The target is a Transposase IS110-like N-terminal domain-containing protein from Flavobacteriaceae.

Target sequence: MKNYLDVIGIDVSKLTIDAHIHKRTVHRVFSNTPKGYRALLSWAQTYLDEQACFFCFENTGHYSTNLSVYLSENNIDYVEESPLAIKRSVGIVRGKTDRLDSAMIARYAWLHKDELSLSSPREQSVQELGGYCLLGNSL

Starting minibinder: SNVDIDELIRLARGFNLDDEVRDKLIRIARKVKRGEELSPSEFRQIVIIANIIHADEDASKDDIRRAKEIMIEMVKGKSEEALEQLEELLEEV

Here is the predicted structure of the unmutated complex.
Amino acid sequence: MKNYLDVIGIDVSKLTIDAHIHKRTVHRVFSNTPKGYRALLSWAQTYLDEQACFFCFENTGHYSTNLSVYLSENNIDYVEESPLAIKRSVGIVRGKTDRLDSAMIARYAWLHKDELSLSSPREQSVQELGGYCLLGNSL
Amino acid sequence: SNVDIDELIRLARGFNLDDEVRDKLIRIARKVKRGEELSPSEFRQIVIIANIIHADEDASKDDIRRAKEIMIEMVKGKSEEALEQLEELLEEV
């Protein structure tokens, strides 16, 4: 596995993605669109240049899919993680909302980088998904 | 037409850019104004910053377009790769 020098945590919402570079402690919001993803990668490059890094975000299904496809198409390493796994790791739940921000996601990913596995957008688990896999299910 | 570097510097101060990113753009612009050659890395930085500016939803679309046009003039005849990427970006709405 690669030896990464930094990680970018992303809080994915319907219309926006909020990104945090862990080691540089900088953050910025982009649109949840291909234009925003390109700007996110460009912004990360201004701080990290060619340094090995990976992205981490919660799998929010509907809202995170386009980001994951974009990153994969551009050969960018990323981890999609379950919200529950992140919340258990970060401890105390905040108030009446349990939404994690990008800095918390980045910190989680950095602390667990030796345990996490890079994600793939391929339907890698069609038959591993407990019997409701696709016969090639339509996506 | 002549490259209007002073206008780019003025525009850069109005965009929603991190201070470090803005400072990089202004330093590159000043090198061009002094007639200094840019490195391959500096040409890539122009394209990188243009992508960030292009995505700025709070900035005037006219200001974004004008900044990209000036950036094109900065790289024209000097970096075909940067020119191609900036021209593609200019065509996007």
């Amino acid at each position: 596995m690669k030896n990464y020098l930094d990680v970018i945590g992303i809080d994915v919402s319907k219309l926006t993605i909020d990104a945090h570079i862990h080691k540089r402690t900088v953050h910025r919001v982009f649109s949840n669109t291909p234009k925003g993803y390109r700007a996110l990668l460009s912004w990360a490059q201004t701080y990290l240049d060619e340094q090995a890094c990976f992205f981490c975000f919660e799998n929010t299904g509907h809202y995170s899919t386009n980001l994951s496809v974009y990153l994969s198409e551009n050969n960018i390493d990323y981890v999609e993680e379950s919200p529950l796994a992140i919340k258990r790791s970060v401890g105390i739940v905040r108030g009446k909302t349990d939404r994690l921000d990008s800095a918390m996601i980045a910190r989680y990913a950095w602390l667990h980088k030796d345990e996490l596995s890079l994600s793939s957008p391929r339907e890698q688990s069609v038959q591993e998904l407990g019997g409701y896999c696709l016969l090639g299910n339509s996506l | 037409s002549n490259v209007d570097i002073d206008e780019l510097i003025r525009l850069a101060r109005g965009f929603n850019l991190d201070d470090e990113v803005r400072d990089k753009l202004i330093r590159i612009a000043r090198k061009v104004k002094r007639g200094e050659e840019l490195s391959p890395s500096e040409f890539r930085q122009i394209v990188i910053i243009a992508n960030i500016i292009h995505a700025d939803e709070d900035a005037s679309k006219d200001d974004i377009r004008r900044a990209k046009e000036i950036m094109i003039e900065m790289v024209k005849g000097k970096s075909e790769e940067a020119l191609e990427q900036l021209e593609e970006l200019l065509e996007e709405v």

All the structures and binding effects that follow are predicted by computation, not measured.

## Round 1: Asn51

We begin by swapping the binder's Asn51 to Ala. This helix 3 asparagine lies against the target's Arg38 and hydrogen-bonds to it. The variant comes out far behind in the prediction, with no reliable placement on the target. Alanine probably lacks the reach and polar group this spot needs. The starting design remains our template, the best design so far.

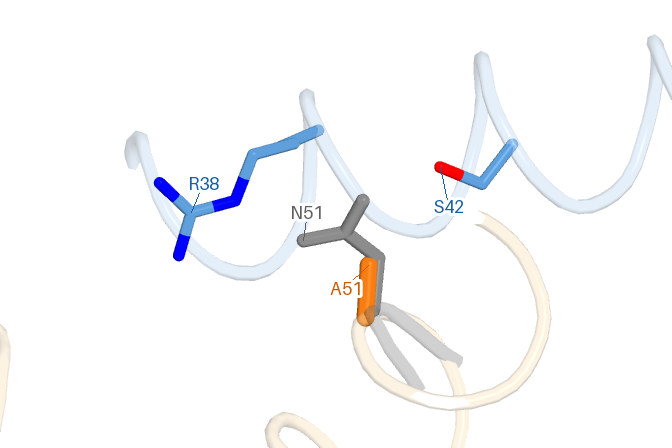
Asn51 to Ala, overlaid on the earlier pose, with the old side chain gray, the new one orange, and target Arg38 and Ser42 blue. These views use one predicted model apiece and draw its polar contacts as dashes; the text counts only contacts that most of the models share.

## Round 2: Ile52 and His54

Two helix 3 swaps come together, Ile52 to Val and His54 to Lys. The isoleucine rests on the target's Ser42 and Trp43, the histidine on its Lys35. The pair is predicted to be strongly deleterious and is dropped. No dependable complex emerges. Valine may fill too little space, and lysine may repel Lys35, but this round cannot separate the two.

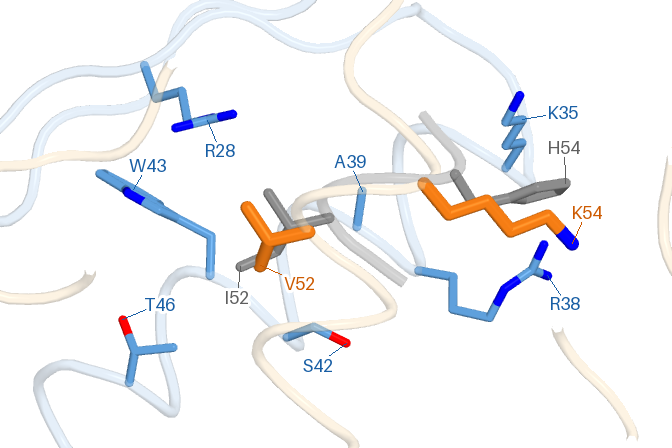
Ile52 to Val and His54 to Lys, with target residues including Lys35, Ser42 and Trp43.

## Round 3: Gly14

In helix 1 we swap Gly14 to Ser, at a position with no lasting target contact. This comes out ahead in the prediction, and Ser14 joins the template. Serine also stays clear of the target, although binder Asn51 gains a hydrogen bond to target Ser42. Replacing a flexible glycine may steady the binder's fold and so help indirectly.

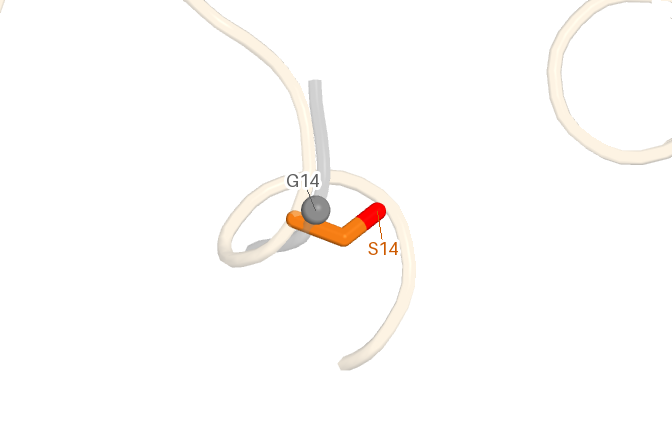
Gly14 to Ser, with no target residue close enough to draw.

## Round 4: His54

Next is His54 to Leu, where helix 3 meets the target's Lys35. The swap is predicted to be deleterious, so histidine stays. Leucine only grazes target Lys35 and Arg38. A flat, polar ring plausibly fits beside these long, charged side chains better than a branched hydrocarbon does.

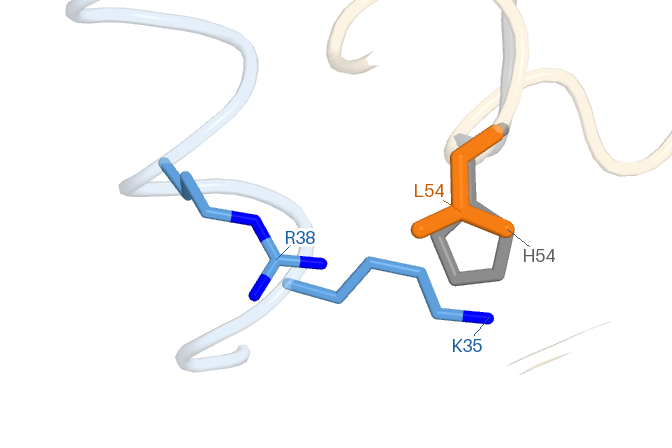
His54 to Leu, beside target Lys35 and Arg38.

## Round 5: Ile49

The binder's Ile49 sits in helix 3 without steadily touching the target. Swapping Ile49 to Phe is predicted to be beneficial, and we carry it forward. The ring makes no steady target contact either, but binder Asp18 now leans on target Trp43, while binder Lys24 presses against target Thr46 and binder Gln45 hydrogen-bonds to that threonine. Perhaps the larger side chain adjusts how the binder's helices sit together.

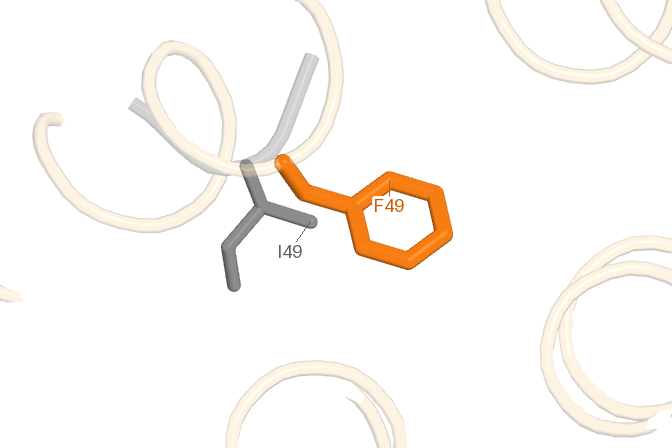
Ile49 to Phe, with no target residue within drawing range.

## Round 6: Ile48

One position earlier, we swap Ile48 to Arg. The isoleucine lies across Ser42 and Gln45 on the target's helix. In the prediction this variant falls far behind, and the template is unchanged. There is no trustworthy pose to inspect. In this background, at least, a flexible, charged side chain may be a poor substitute for compact nonpolar contact.

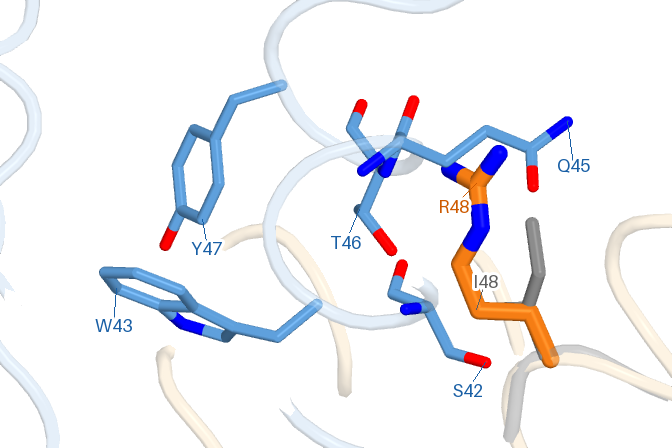
Ile48 to Arg, overlaid on the earlier pose, with target residues including Ser42, Gln45 and Thr46.

## Round 7: Lys24

In helix 2, the swap is Lys24 to Thr. The lysine touches target Thr46 and donates a hydrogen bond to its backbone. The predicted effect is strongly deleterious, so we keep lysine. The variant finds no convincing position on the target, and threonine is probably too short to reach that backbone.

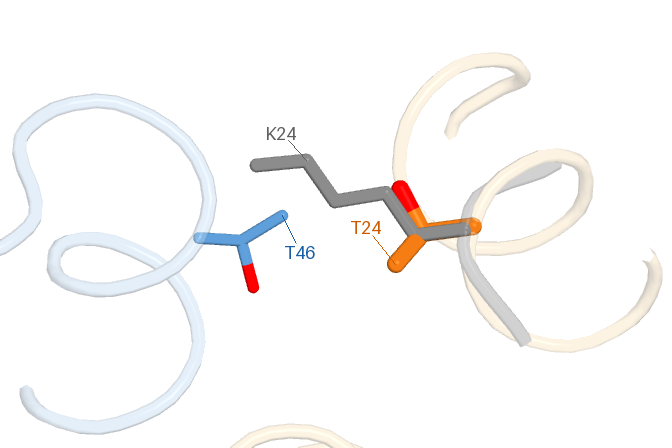
Lys24 to Thr, overlaid on the earlier pose beside target Thr46.

## Round 8: His54

His54 to Leu comes up again, now with Phe49 in the template and the histidine still against target Lys35. Once more it comes out behind in the prediction and is set aside. Leucine again just brushes target Lys35 and Arg38, suggesting that Phe49 has not altered what this spot prefers.

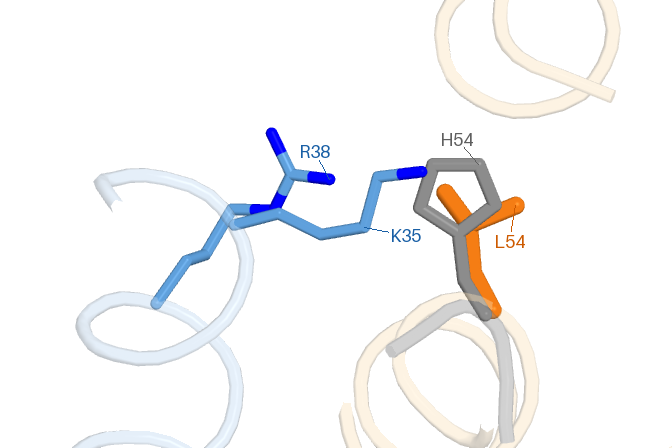
His54 to Leu, with target Lys35 and Arg38.

## Round 9: Ile52

Now we see Ile52 to Val alone, at the helix 3 contact with target Ser42 and Trp43. It lands far behind in the prediction, and isoleucine stays. Valine still touches both residues, but hydrogen bonds disappear from binder Gln45 to target Thr46 and from binder Asn51 to target Ser42. Losing a single carbon may shift how the helix seats. This swap could be enough to explain round 2, leaving Lys54's effect unknown.

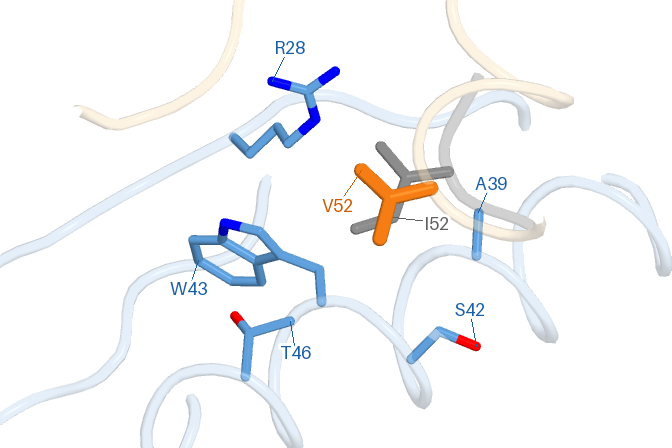
Ile52 to Val, with target residues including Ala39, Ser42 and Trp43.

## Round 10: Asp18

We swap Asp18 to Glu in the loop before helix 2. The aspartate forms a salt bridge with target Arg28, and both touches and hydrogen-bonds to target Trp43 and Tyr47. The swap is predicted to be strongly deleterious and is not kept. Glutamate holds on to Arg28 and Trp43 but loses Tyr47, and binder Lys24 no longer rests against target Thr46. The charge is unchanged, so the extra length likely spoils the fit.

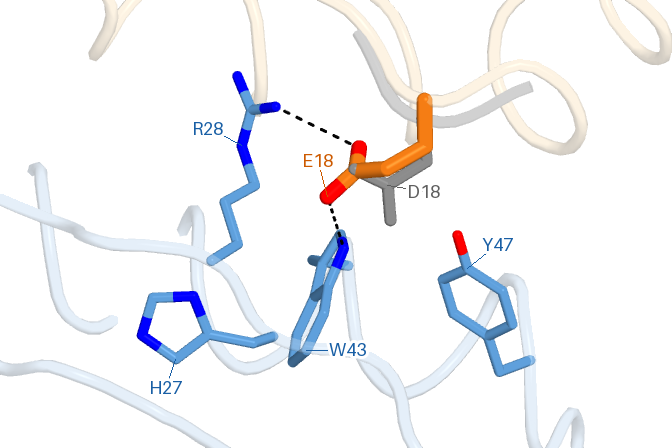
Asp18 to Glu, with target His27, Arg28, Trp43 and Tyr47.

## Round 11: Leu17

Next door we swap Leu17 to Ala, where the leucine only skims target Arg28. The prediction puts this far behind the template, which stands. No reliable complex forms, and so faint a contact hardly explains that. Leucine may instead brace the loop that presents binder Asn16 and Asp18 to the target.

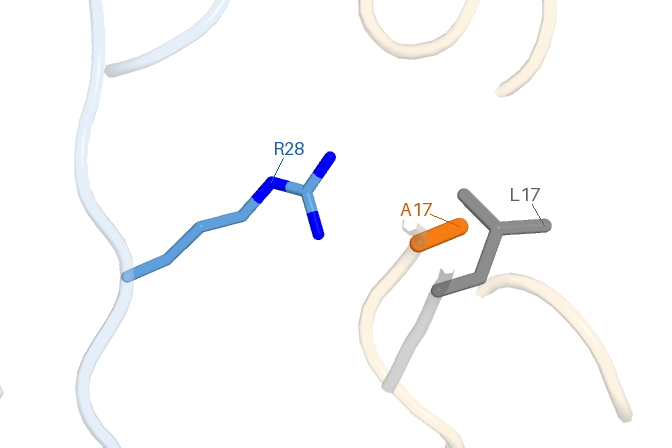
Leu17 to Ala, overlaid on the earlier pose near target Arg28.

## Round 12: Val93

At the binder's C-terminus, the swap is Val93 to Ala. The valine makes glancing contact with target Lys35. This is predicted to be neutral, and the template keeps valine. Alanine has no persistent target contact, so that light touch appears to contribute little.

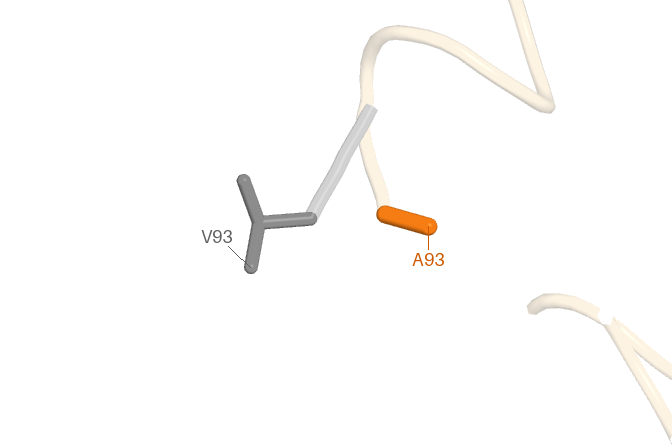
Val93 to Ala, with no target residue near enough to show.

## Round 13: Glu20 and Ile48

This round pairs Glu20 to Phe in helix 2 with Ile48 to Arg in helix 3. The glutamate lies against target Tyr47, and the isoleucine against target Ser42 and Gln45. Together they come out ahead in the prediction, and both enter the template.

Phe20 covers target Thr46 and Tyr47. Arg48 keeps the isoleucine's contacts, adding a hydrogen bond to the backbone of target Gln45 and a salt bridge with target Asp49. Binder Gln45 now nestles against target Thr46, while binder Lys24 keeps only its hydrogen bond there, and binder Asn51 loses its hydrogen bond to target Arg38.

Arg48 alone fell far behind this same template in round 6, so Phe20 makes the difference between those variants. Its ring may anchor the binder well enough for arginine to settle in. Phe20 without Arg48 has not been tried at this point.

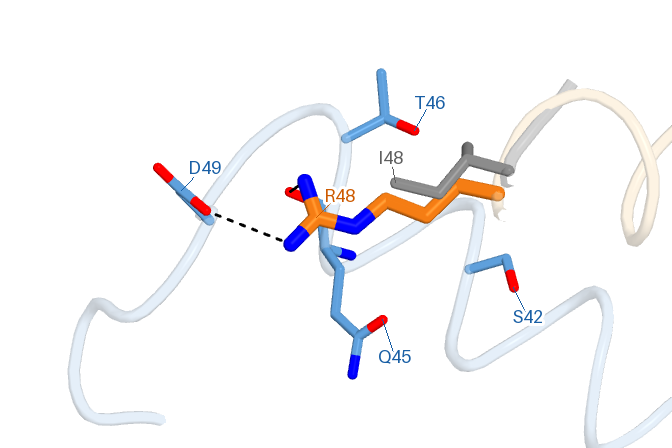
Ile48 to Arg, with target Ser42, Gln45, Thr46 and Asp49.

## Round 14: Leu89

In helix 5 we swap Leu89 to Ile, at a marginal contact with target Arg38. The variant comes out level in the prediction, so leucine remains. Isoleucine's contact is just as faint, and binder Asn51 regains its hydrogen bond to Arg38. That bond by itself seems to add little here.

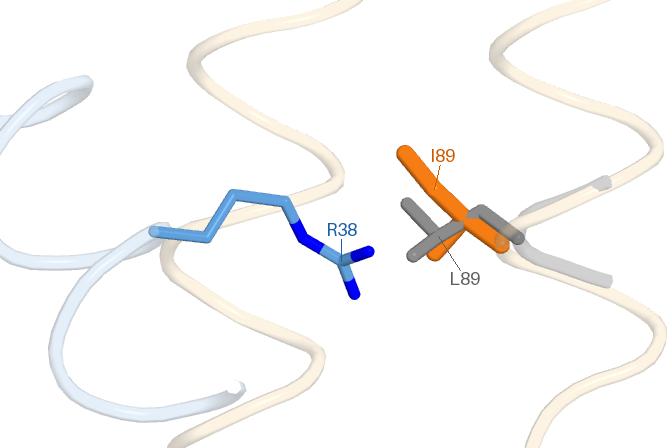
Leu89 to Ile, near target Arg38.

## Round 15: Glu92

Glu92 to Asp shortens a residue in the binder's tail that forms a salt bridge with target Arg38. The predicted effect is neutral, and we stay with glutamate. Aspartate loses the bridge and makes no other steady contact. An ion pair on a mobile tail may be worth little, since water competes for both charges.

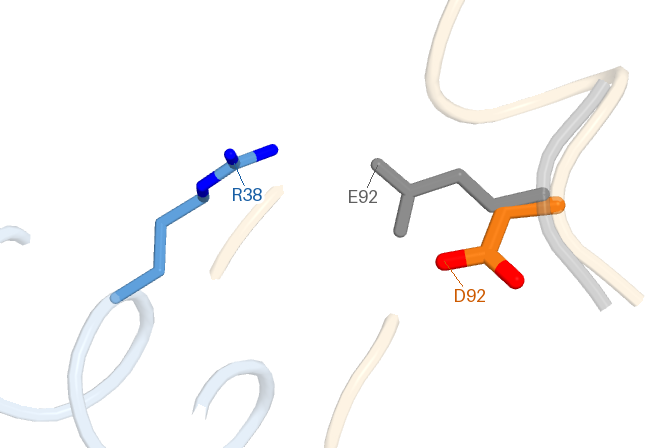
Glu92 to Asp, near target Arg38.

## Round 16: Ile52

We return to the helix 3 contact with target Ser42 and Trp43, swapping Ile52 to Met. The prediction has it about even with the template, which keeps isoleucine. Methionine touches the same residues. Its long, flexible, nonpolar side chain can presumably fill space that valine leaves empty.

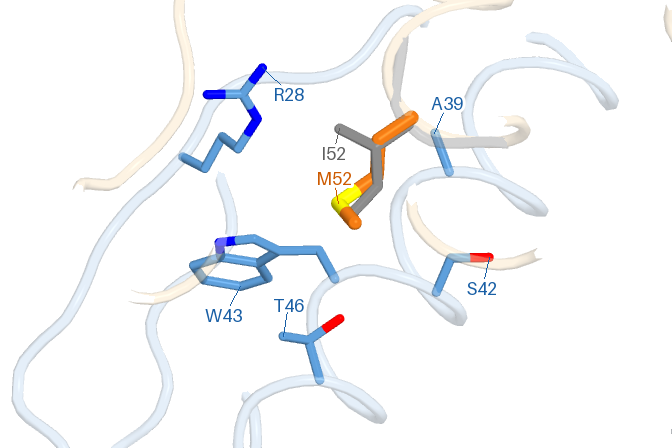
Ile52 to Met, with target residues including Ala39, Ser42 and Trp43.

## Round 17: Leu17 and Arg44

Here Leu17 to Ile comes with Arg44 to Val. The loop leucine brushes target Arg28, and the helix 3 arginine forms a salt bridge with target Glu50. The combination is predicted to be neutral and is not adopted. Ile17 keeps the light touch, while Val44 has no stable target contact. Unless the effects cancel, the bridge is dispensable and isoleucine supplies bulk that alanine lacks at position 17.

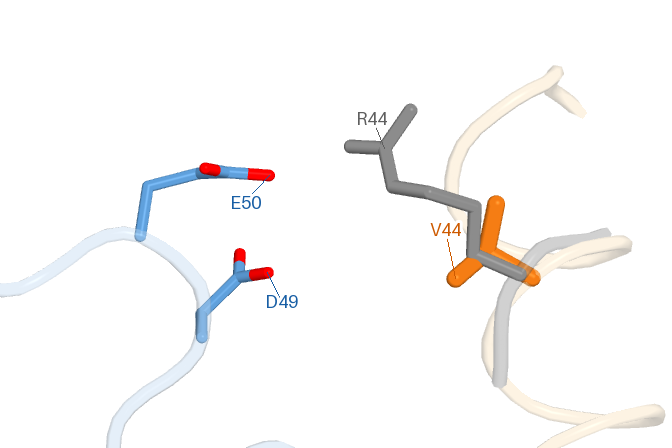
Arg44 to Val, with target Asp49 and Glu50.

## Round 18: Asp18 and Ala55

The swaps are Asp18 to Asn in the loop and Ala55 to Val in helix 3. The aspartate engages target Arg28, Trp43 and Tyr47, and the alanine sits against target Lys35. This pair comes out far behind in the prediction and is discarded. No credible pose results. Asparagine lacks the charge for the salt bridge, and valine may crowd Lys35, but either or both could be responsible.

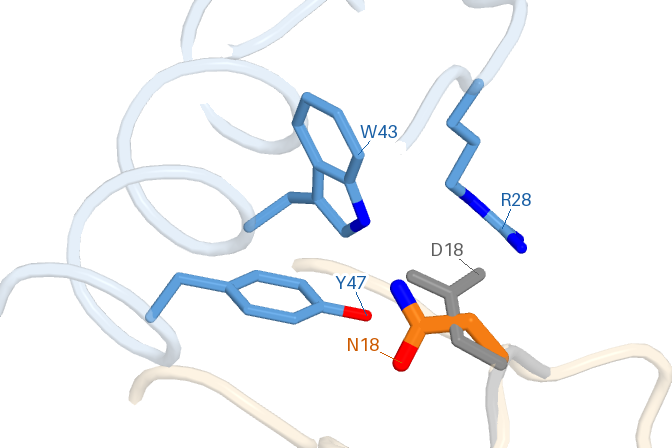
Asp18 to Asn, overlaid on the earlier pose with target Arg28, Trp43 and Tyr47.

## Round 19: Arg48

We swap Arg48 to Leu in helix 3. The arginine touches target Ser42 and Gln45, hydrogen-bonds to the latter's backbone, and pairs with target Asp49. The change is predicted to be neutral, so arginine stays. Leucine retains the contacts with Ser42 and Gln45 but neither polar bond. With Phe20 present, covering this patch seems to be enough.

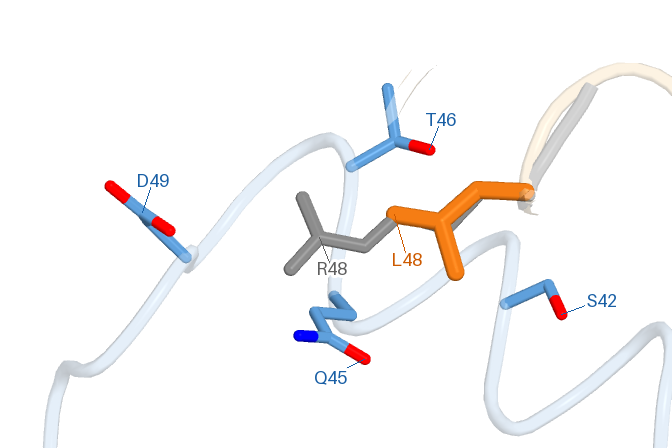
Arg48 to Leu, with target Ser42, Gln45, Thr46 and Asp49.

## What the target wants

The best design is the round 13 template, carrying Gly14 to Ser, Glu20 to Phe, Ile48 to Arg and Ile49 to Phe. It comes out far ahead of the start in the prediction, with a confidently modelled interface.

Final sequence: SNVDIDELIRLARSFNLDDFVRDKLIRIARKVKRGEELSPSEFRQIVRFANIIHADEDASKDDIRRAKEIMIEMVKGKSEEALEQLEELLEEV

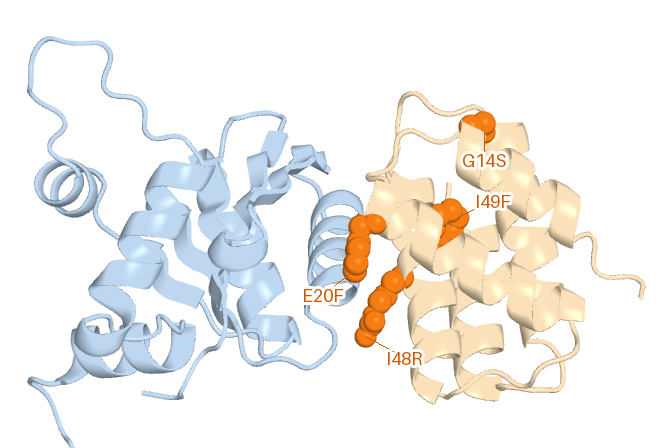
The whole final complex, with the target pale blue, the binder pale orange, and side chains that differ from the start as orange spheres.

The predictions favor a binder that covers the target's helix from Lys35 to Tyr47 and reaches the strand residue Arg28. In the binder's loop, that means a short, acidic Asp18, a backbone hydrogen bond from Asn16, and a bulky aliphatic residue at 17. In helix 2, they favor an aromatic ring at 20 beside Val21, both against target Thr46 and Tyr47, and a long hydrogen-bond donor at 24.

Along helix 3, they favor polar Asn51, a nonpolar residue as large as isoleucine or methionine at 52, and histidine over leucine at 54. Position 48 accepts arginine or leucine when Phe20 is present. Away from the contact surface, Ser14 and Phe49 appear to help indirectly, whereas the peripheral salt bridges from binder Glu92 and probably Arg44 look optional.

The predictions argue against trimming binder positions 17, 24, 51 or 52, lengthening Asp18, combining Asn18 with Val55, or introducing Arg48 without Phe20. At the heart of this interface, even one carbon more or less can carry a large predicted cost.